A site built from β-strands offers a binder an awkward mixture of chemistries when aromatic and aliphatic side chains lie among lysines and arginines: the nonpolar surface has to be covered without leaving nearby charges stripped of water and unpaired. The target here, a DUF1579 domain-containing protein from Bacteroidota, presents such a site to a helical minibinder of 79 residues.

Target sequence: METIETSNFSKLIGIWVTKGTVLPDHAELIGIDTYEYILNGNYILHKADVKMGNERSQTFEIISLANTSLANTTKRAKMQYYNTKGKSGSMTGYLTKNIFKIRSTTMKFEGKFNDESTELIGKWFLKENDKWINFIDLKLKKQKESV

Starting binder sequence: STEEEEKEMSDKADSILIDVAIALPDAAAAGEISKSKAKSLRSTIKKLIEYYKKNGDKDGLQSAKALLRVLKMLIAANQ

Predicted starting complex, target first:
């Protein structure tokens, strides 16, 4: 039986230095994203701690393999997050080889790992008036020594 | 270069595979799938199968075949 540890989502594990841009104002985004196994390797805990311009933003996110009911044909993850604005929600992640996508009804992420899985480049989009508007560009670089 | 072109085509196929994997649960949640949407997804999935088979991509092939099975189940549920 596949677990989150044996899935493609294991590529996320580690400590990443995050740099990017908040659009359209081009405010600087800098911070740290960490991914670690918790609860006997059944989940990944993602912590994001970034500064966007002068504002700090923190998110906790629990990542687990999706149920196998109807559409467990591409490796899918359920992503449940809680942030410093008091908002929480659920998203679905998809990771096939180097292509990483996340979806919810109002937000999406599209990204790509390099072959060594040491860099992740991606874009976040918000849905506004039935259009996807790019509002964050990111580059994550994995630190050489993972825990 | 040819190596760069091959990587771009592989990335494109994987991206399309994910887009199909997103579209199928959405159709299931809506409780129906139109005949034209079903035909479009079937055509896309068959092209992915041909691509992954030709290029020896066993993981991609397995995933695309599984998506075809899910599509067939959705079509049957709409009848």
């Amino acid at each position: 039986m596949e677990t989150i540890e044996t899935s493609n989502f294991s590529k996320l594990i580690g400590i990443w230095v995050t740099k990017g841009t908040v659009l359209p104002d081009h405010a600087e985004l800098i911070g740290i994203d960490t991914y670690e196994y918790i609860l006997n390797g059944n989940y990944i805990l993602h912590k994001a701690d970034v500064k966007m311009g002068n504002e700090r933003s923190q998110t906790f996110e629990i990542i687990s393999l999706a149920n196998t009911s109807l559409a467990n044909t591409t490796k899918r993850a359920k992503m449940q997050y809680y942030n410093t604005k008091g908002k929480s929600g659920s998203m679905t992640g998809y990771l096939t080889k180097n292509i990483f996508k996340i979806r919810s009804t109002t937000m999406k992420f599209e990204g790509k790992f390099n072959d060594e899985s040491t860099e992740l480049i991606g874009k976040w989009f918000l849905k506004e008036n039935d259009k996807w508007i790019n509002f964050i560009d990111l580059k994550l670089k994995k630190q050489k020594e993972s825990v | 270069s040819t190596e760069e072109e091959e990587k771009e085509m592989s990335d494109k196929a994987d991206s399309i595979l994910i887009d199909v994997a997103i579209a199928l649960p959405d159709a299931a949640a809506a409780g129906e799938i139109s005949k034209s949407k079903a035909k479009s997804l079937r055509s896309t999935i068959k092209k992915l199968i041909e691509y992954y088979k030709k290029n020896g991509d066993k993981d991609g092939l397995q995933s695309a075949k599984a998506l075809l099975r899910v599509l067939k189940m959705l079509i049957a549920a709409n009848q």

All structures and outcomes below are computed predictions, plausible but untested by measurement.

In the starting design, binder helix 1 lays Ile18 and Ile22 against the strands around target Tyr94, while its Asp11, Asp14 and Asp19 pair with basic target residues. Helix 3 meets the target near Leu70 and Thr73. A script chooses the mutations, all in the binder, and each variant is built from and compared with the best design so far, called the reference.

## Variant 1: Ile18→Met/Asp57→His

The predicted effect of Ile18→Met/Asp57→His is reduced target engagement. Met18 keeps the contacts of isoleucine with target Tyr94, Thr96, Ile99 and Lys101 and also reaches Leu95, whereas His57, in a binder loop, gives up a salt bridge to target Lys97. Either the lost ion pair or the greater flexibility of methionine could be responsible. The starting design remains the reference.

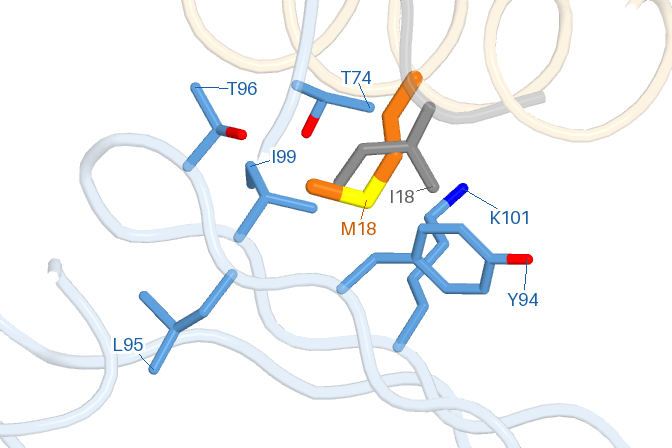
Ile18→Met beside target Tyr94, Leu95, Thr96, Ile99 and Lys101, with the old side chain gray, the new one orange and target residues blue. The close-ups each come from a single predicted structure, whose polar contacts are dashed; the text follows the consensus of the predictions, so the two can differ.

## Variant 2: Met73→Asn

For the binder carrying Met73→Asn, predicted association is on par with the reference. Met73, on helix 3, only grazes target Leu70, and asparagine makes no persistent contact, so there appears to be little to lose. The mutation is not retained.

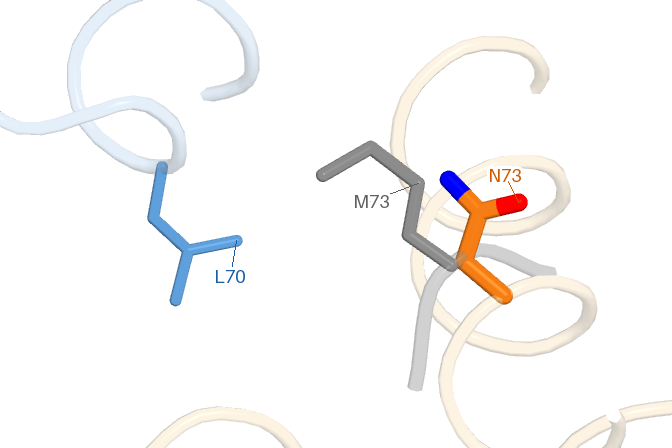
Met73→Asn, shown with target Leu70.

## Variant 3: Ile22→Phe

When Ile22→Phe is modeled, the complex is greatly stabilized. Isoleucine touches target Tyr94 and Arg103; phenylalanine extends this to Thr92, Lys101 and Ile102, and a backbone hydrogen bond forms with Arg103. The ring plausibly fills out a surface made partly of the hydrocarbon stems of lysine and arginine. The binder also shifts, its Asp14 gaining a hydrogen bond to target Thr96 and its Ala21 leaving target Thr74. This variant becomes the reference.

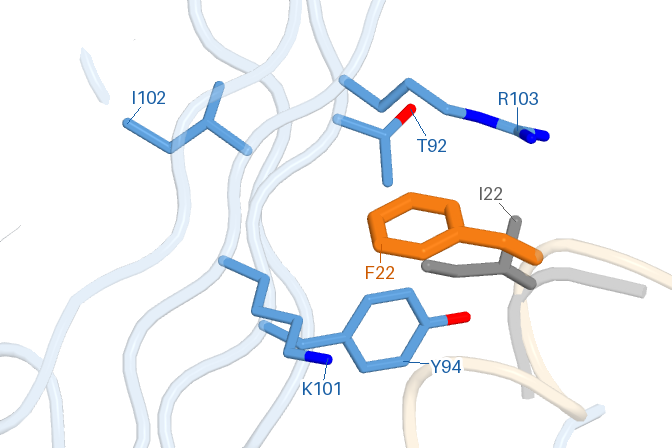
Ile22→Phe with target Thr92, Tyr94, Lys101, Ile102 and Arg103.

## Variant 4: Ser15→Thr/Asp26→Arg

Predicted binding of the Ser15→Thr/Asp26→Arg variant is much weaker than that of the reference. Both helix 1 positions lose a polar partner: Thr15 lacks the hydrogen bond of serine to target Lys101, and Arg26 trades a salt bridge with target Arg103 for proximity to the like-charged Lys127. Charge reversal is a plausible cause, although it is not isolated. Neither mutation is kept.

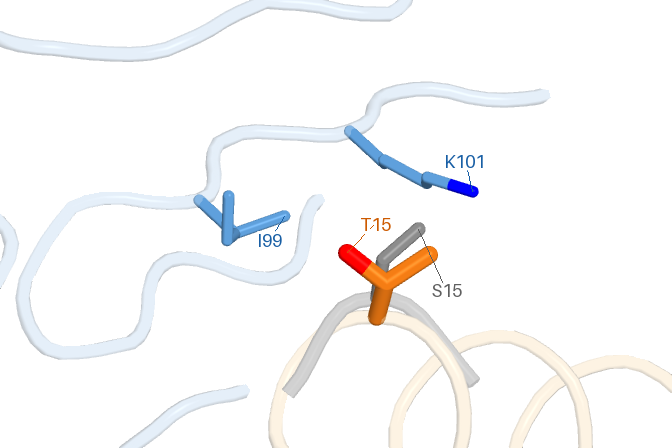
Ser15→Thr with target Ile99 and Lys101.

## Variant 5: Ile18→Val

Ile18→Val leaves computed target engagement comparable to the reference. Valine, shorter by a carbon, still meets target Tyr94 and Lys101 but no longer reaches Thr96 or Ile99, and binder Ser15 now touches the latter. A smaller branched, nonpolar side chain seems adequate, but the reference keeps Ile18.

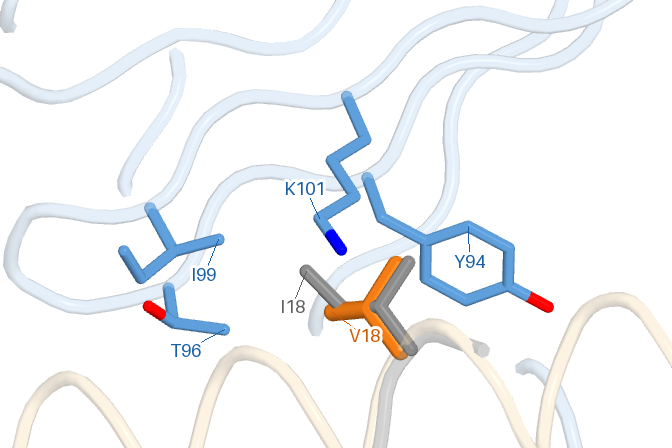
Ile18→Val with target Tyr94, Thr96, Ile99 and Lys101.

## Variant 6: Pro25→Asp/Lys72→Met

For the binder carrying Pro25→Asp/Lys72→Met, predicted association is strongly favored over the reference. Pro25 has no lasting target contact, whereas Asp25 forms a salt bridge with target Arg76 and a hydrogen bond with Tyr94. Removing proline may also regularize helix 1. On helix 3, position 72 stays out of contact, while Ser63 comes to rest against target Lys75. The contacts point toward Asp25, but the mutations are not separated, and both pass into the new reference.

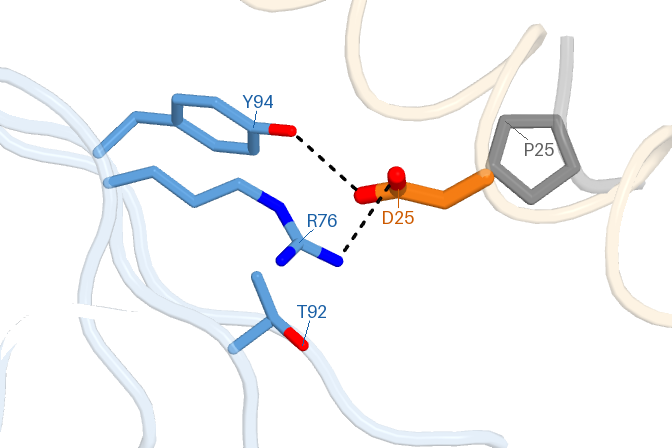
Pro25→Asp with target Arg76, Thr92 and Tyr94.

## Variant 7: Ile18→Glu

When Ile18→Glu is modeled, the complex is severely destabilized. Glutamate still lies against target Tyr94, Thr96 and Ile99 and adds hydrogen bonding to Thr96, but it loses Lys101. Binder Asp14 gives up its own hydrogen bond to target Thr96 and, with binder Asp57, pairs with target Lys97. The new polar contacts probably cannot repay the cost of desolvating a carboxylate on this partly nonpolar patch. Ile18 stays.

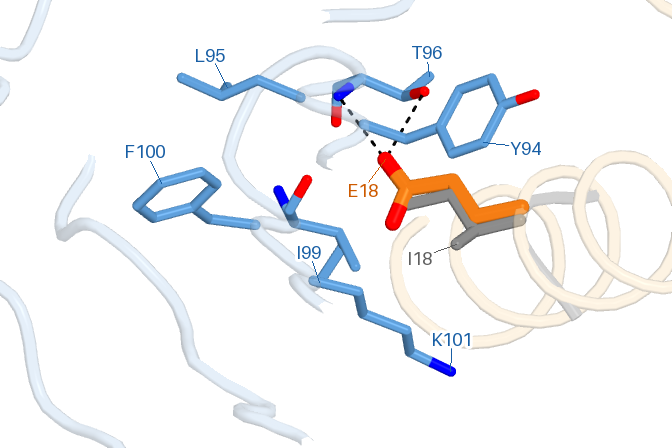
Ile18→Glu with target Tyr94, Thr96, Ile99 and Lys101.

## Variant 8: Asp11→Met/Phe22→Gln

The Asp11→Met/Phe22→Gln variant is expected to bind far more weakly than the reference. Met11 preserves packing with target Ile99 and Lys112 but cannot form the salt bridge to that lysine. Gln22 holds on to target Tyr94 and Arg103 while losing Thr92, Lys101 and Ile102. The missing charge and the missing ring may both contribute, and the variant is set aside.

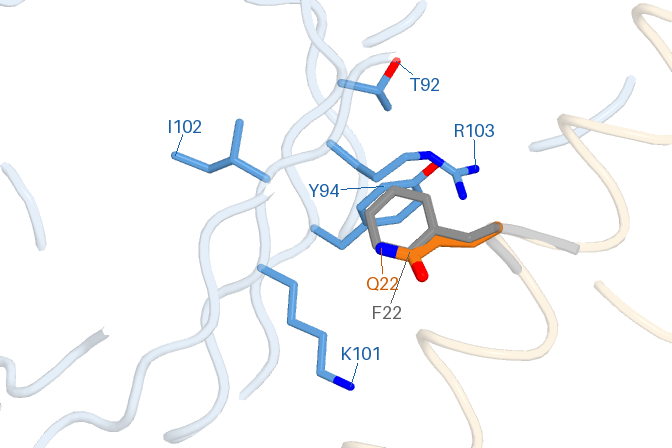
Phe22→Gln with target Thr92, Tyr94, Lys101, Ile102 and Arg103.

## Variant 9: Ile18→Lys/Phe22→Val

Ile18→Lys/Phe22→Val sharply reduces predicted target engagement. The original residues both sit against target Tyr94 and Lys101; neither replacement holds a stable contact, and the binder adopts a different pose. Lysine brings positive charge to an already basic surface and valine lacks the reach of the ring, which together probably undo the nonpolar center of the interface. The reference stands.

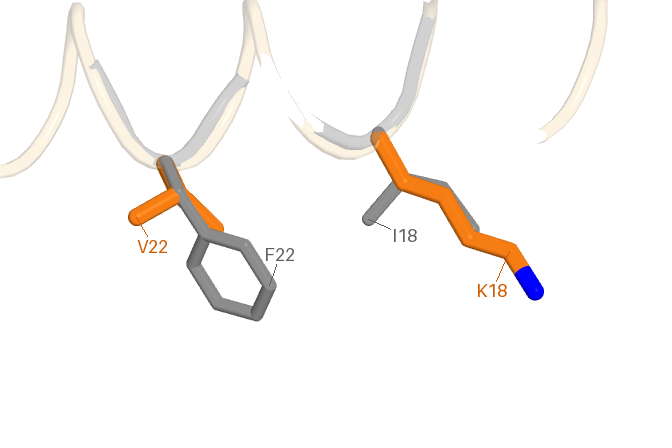
Ile18→Lys/Phe22→Val, with the earlier binder superposed on the variant's pose.

## Variant 10: Ala21→Gly

With Ala21→Gly in helix 1, computed association is about level with the reference. Packing of alanine against target Tyr94 gives way to a backbone hydrogen bond with the same residue, apparently an even exchange. Ala21 is retained.

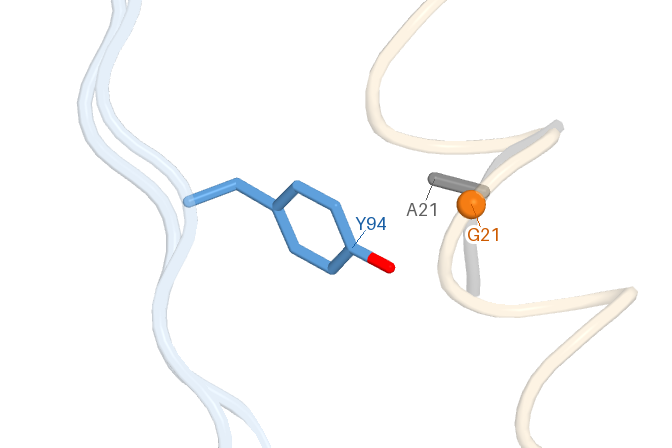
Ala21→Gly with target Tyr94.

## Variant 11: Ile18→Thr/Met73→Phe

When Ile18→Thr/Met73→Phe is modeled, the complex is destabilized. Thr18 keeps target Tyr94 but loses Thr96, Ile99 and Lys101, and Phe73 lacks the contact that Met73 makes with target Leu70 in the current reference. Binder Asp59 gains a salt bridge to target Lys75. Since the similarly sized valine is tolerated at position 18, the polarity of threonine may matter, though Phe73 could also be responsible. Neither is adopted.

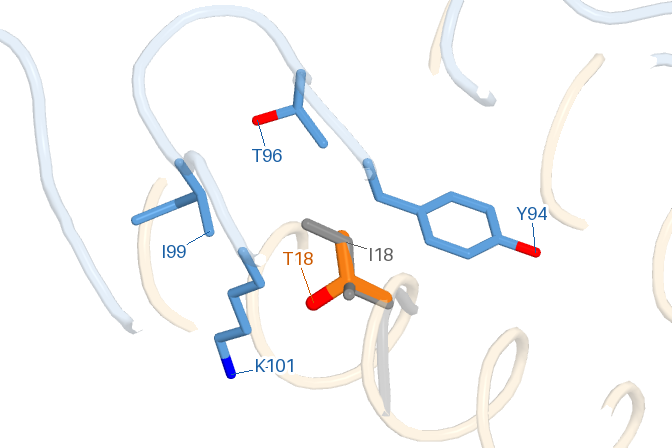
Ile18→Thr with target Tyr94, Thr96, Ile99 and Lys101.

## Variant 12: Lys7→Arg

Predicted binding of the Lys7→Arg variant is on par with that of the reference. Near the start of helix 1, arginine maintains the salt bridge to target Asp115 without the accompanying packing of lysine. Either cation seems to serve, and Lys7 remains.

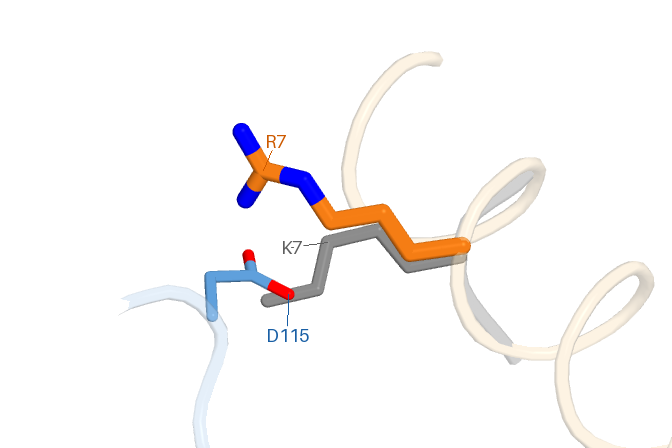
Lys7→Arg with target Asp115.

## Variant 13: Asp14→Gln/Phe22→Pro

The computed effect of Asp14→Gln/Phe22→Pro is a large drop in target engagement. In the reference, Asp14 hydrogen-bonds to target Thr96 and Phe22 covers the strands around target Tyr94. The variant cannot be placed reliably, so its contacts are unknown. Proline removes the ring and is likely to distort helix 1, but the share due to Gln14 is unresolved. Both mutations are discarded.

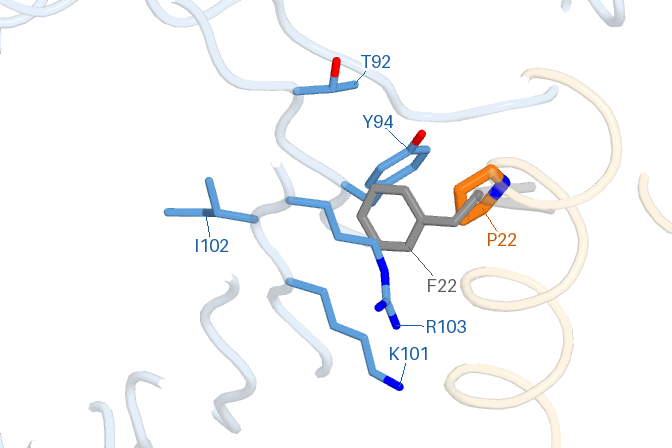
Phe22→Pro with target Thr92, Tyr94, Lys101, Ile102 and Arg103.

## Variant 14: Phe22→Tyr/Gln62→Glu

For the binder carrying Phe22→Tyr/Gln62→Glu, predicted association is similar to that of the reference. Tyr22 keeps a ring against target Thr92, Tyr94 and Arg103, and trades packing with Lys101 and Ile102 for hydrogen bonds to the backbone of Thr92, Lys101 and Arg103. These bonds may offset the cost of burying a hydroxyl. Position 62, on helix 3, has no persistent contact in either form. The reference is unchanged.

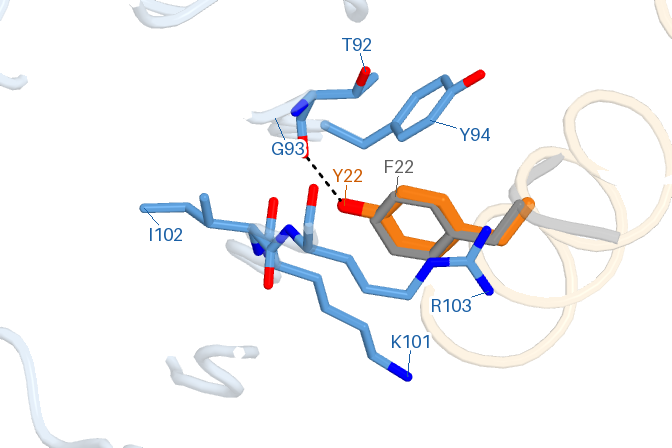
Phe22→Tyr with target Thr92, Tyr94, Lys101, Ile102 and Arg103.

## Variant 15: Phe22→Lys/Asp25→Met

When Phe22→Lys/Asp25→Met is modeled, the complex is greatly destabilized. The mutations remove both the aromatic ring and the carboxylate that engages target Arg76 and Tyr94, and no trustworthy binding arrangement emerges. Repulsion of Lys22 by target Lys101 and Arg103 is a reasonable further inference. The variant is dropped.

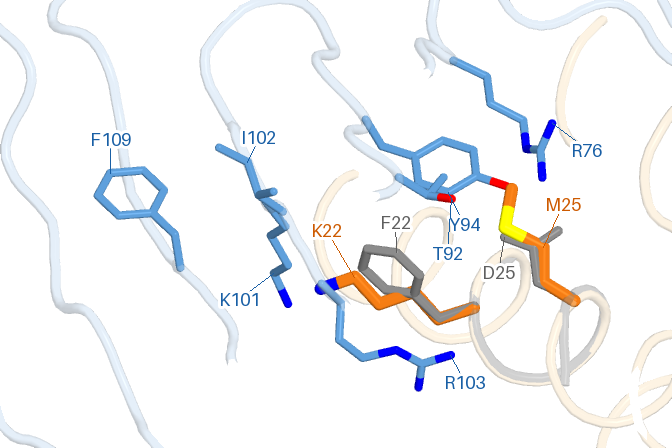
Phe22→Lys/Asp25→Met superposed on the earlier design's pose, with target Arg76, Tyr94, Lys101 and Arg103.

## Variant 16: Phe22→Trp/Arg69→Leu

The Phe22→Trp/Arg69→Leu variant is predicted to bind much more weakly than the reference. Trp22 occupies roughly the same patch as phenylalanine and hydrogen-bonds to target Thr92, but the binder moves: its Ile18 loses target Thr96 and Ile99, and its Ala21 loses target Tyr94. The larger ring may displace helix 1. Position 69, on helix 3, makes no lasting target contact before or after. Neither mutation is carried forward.

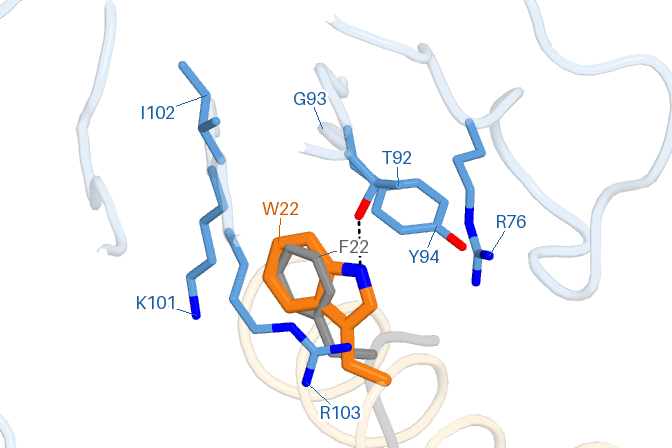
Phe22→Trp with target Arg76, Thr92, Tyr94, Lys101 and Arg103.

## Variant 17: Ser63→Thr

Predicted target engagement with Ser63→Thr is comparable to the reference. Both side chains at this helix 3 position touch and hydrogen-bond to target Lys75. Neither the extra methyl group nor a new salt bridge from binder Asp59 to that lysine brings an evident benefit, and Ser63 stays.

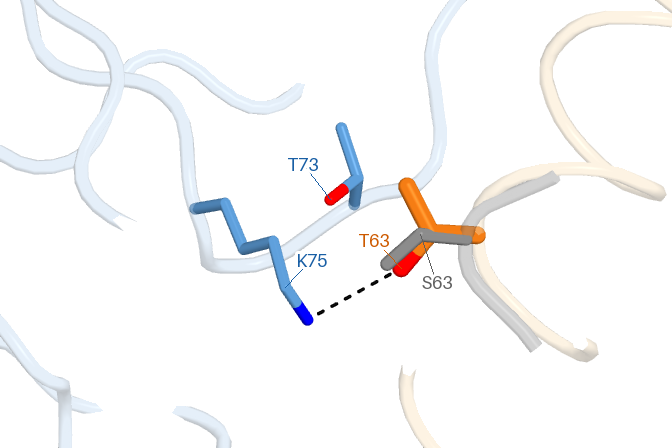
Ser63→Thr with target Thr73 and Lys75.

## Variant 18: Lys7→Tyr/Asp59→Glu

For the binder carrying Lys7→Tyr/Asp59→Glu, computed association is disfavored relative to the reference. Tyr7 merely brushes target Asp115, where lysine forms a salt bridge. Position 59, on helix 3, keeps its charge and remains in marginal contact with target Lys75. The lost ion pair is the likelier cause, though it is not tested alone, and the variant is not kept.

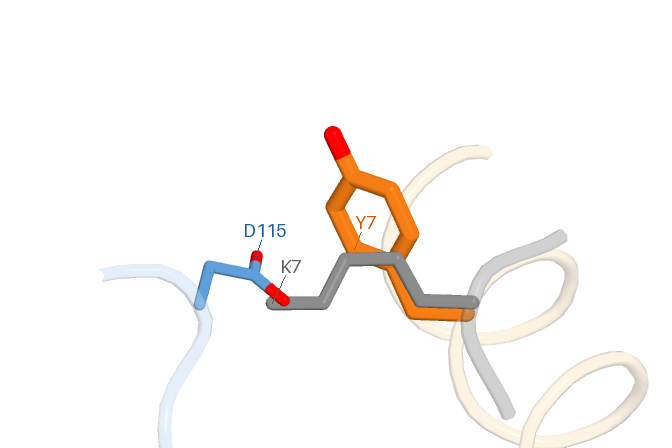
Lys7→Tyr with target Asp115.

## Variant 19: Phe22→Trp

When Phe22→Trp is modeled alone, the complex is destabilized. Tryptophan retains target Tyr94, Lys101, Ile102 and Arg103 but loses Thr92, and binder Asp25 no longer hydrogen-bonds to target Tyr94, suggesting that the indole is too bulky. The penalty is smaller than in variant 16, so Arg69→Leu probably adds to the loss there, for reasons its contacts do not explain. Phe22 stays.

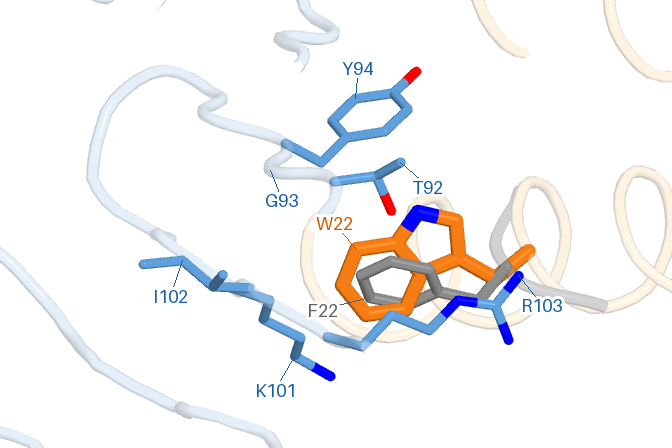
Phe22→Trp with target Thr92, Gly93, Tyr94, Lys101, Ile102 and Arg103.

## The resulting design

The best design overall is variant 6, which carries Ile22→Phe/Pro25→Asp/Lys72→Met. It is predicted to bind far better than the starting design, through a confidently modeled interface.

Final binder sequence: STEEEEKEMSDKADSILIDVAFALDDAAAAGEISKSKAKSLRSTIKKLIEYYKKNGDKDGLQSAKALLRVLMMLIAANQ

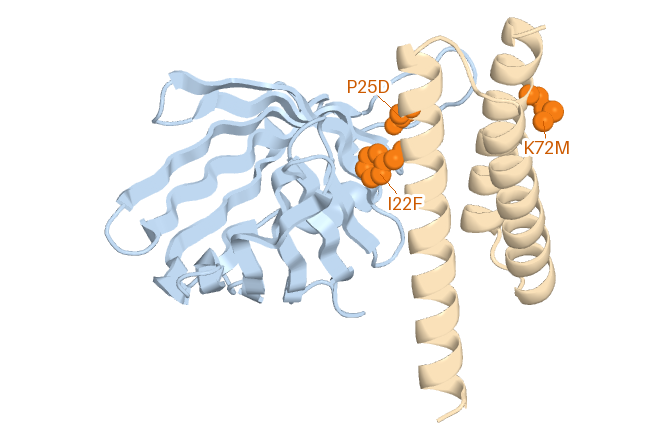
The whole final complex, with the target pale blue, the binder pale orange and the side chains that differ from the start as orange spheres.

The predictions favor a helix that presents a nonpolar center, at binder positions 18 and 22, to the strands around target Tyr94 and Lys101. Position 18 suits a branched aliphatic residue, either isoleucine or valine. Position 22 suits a single aromatic ring, phenylalanine or apparently tyrosine, with isoleucine seemingly too small and tryptophan too large.

Around this center, the favored binder complements the target's charges. Its Asp11, Asp19, Asp25 and Asp26 pair with target Lys112, Lys101, Arg76 and Arg103, respectively, and lysine or arginine at position 7 meets target Asp115. Binder Asp14, Ser15 and Ser63 supply hydrogen bonds, while Val70 and Met73 cover target Leu70. Support for these surrounding positions is less direct, since it rests largely on modeled contacts and paired mutations.

The predictions argue against a charge at position 18 and tryptophan at position 22. On the evidence of paired mutations, they also disfavor threonine at position 18, non-aromatic residues such as glutamine, lysine or proline at position 22, and removing or reversing the paired charges along helix 1.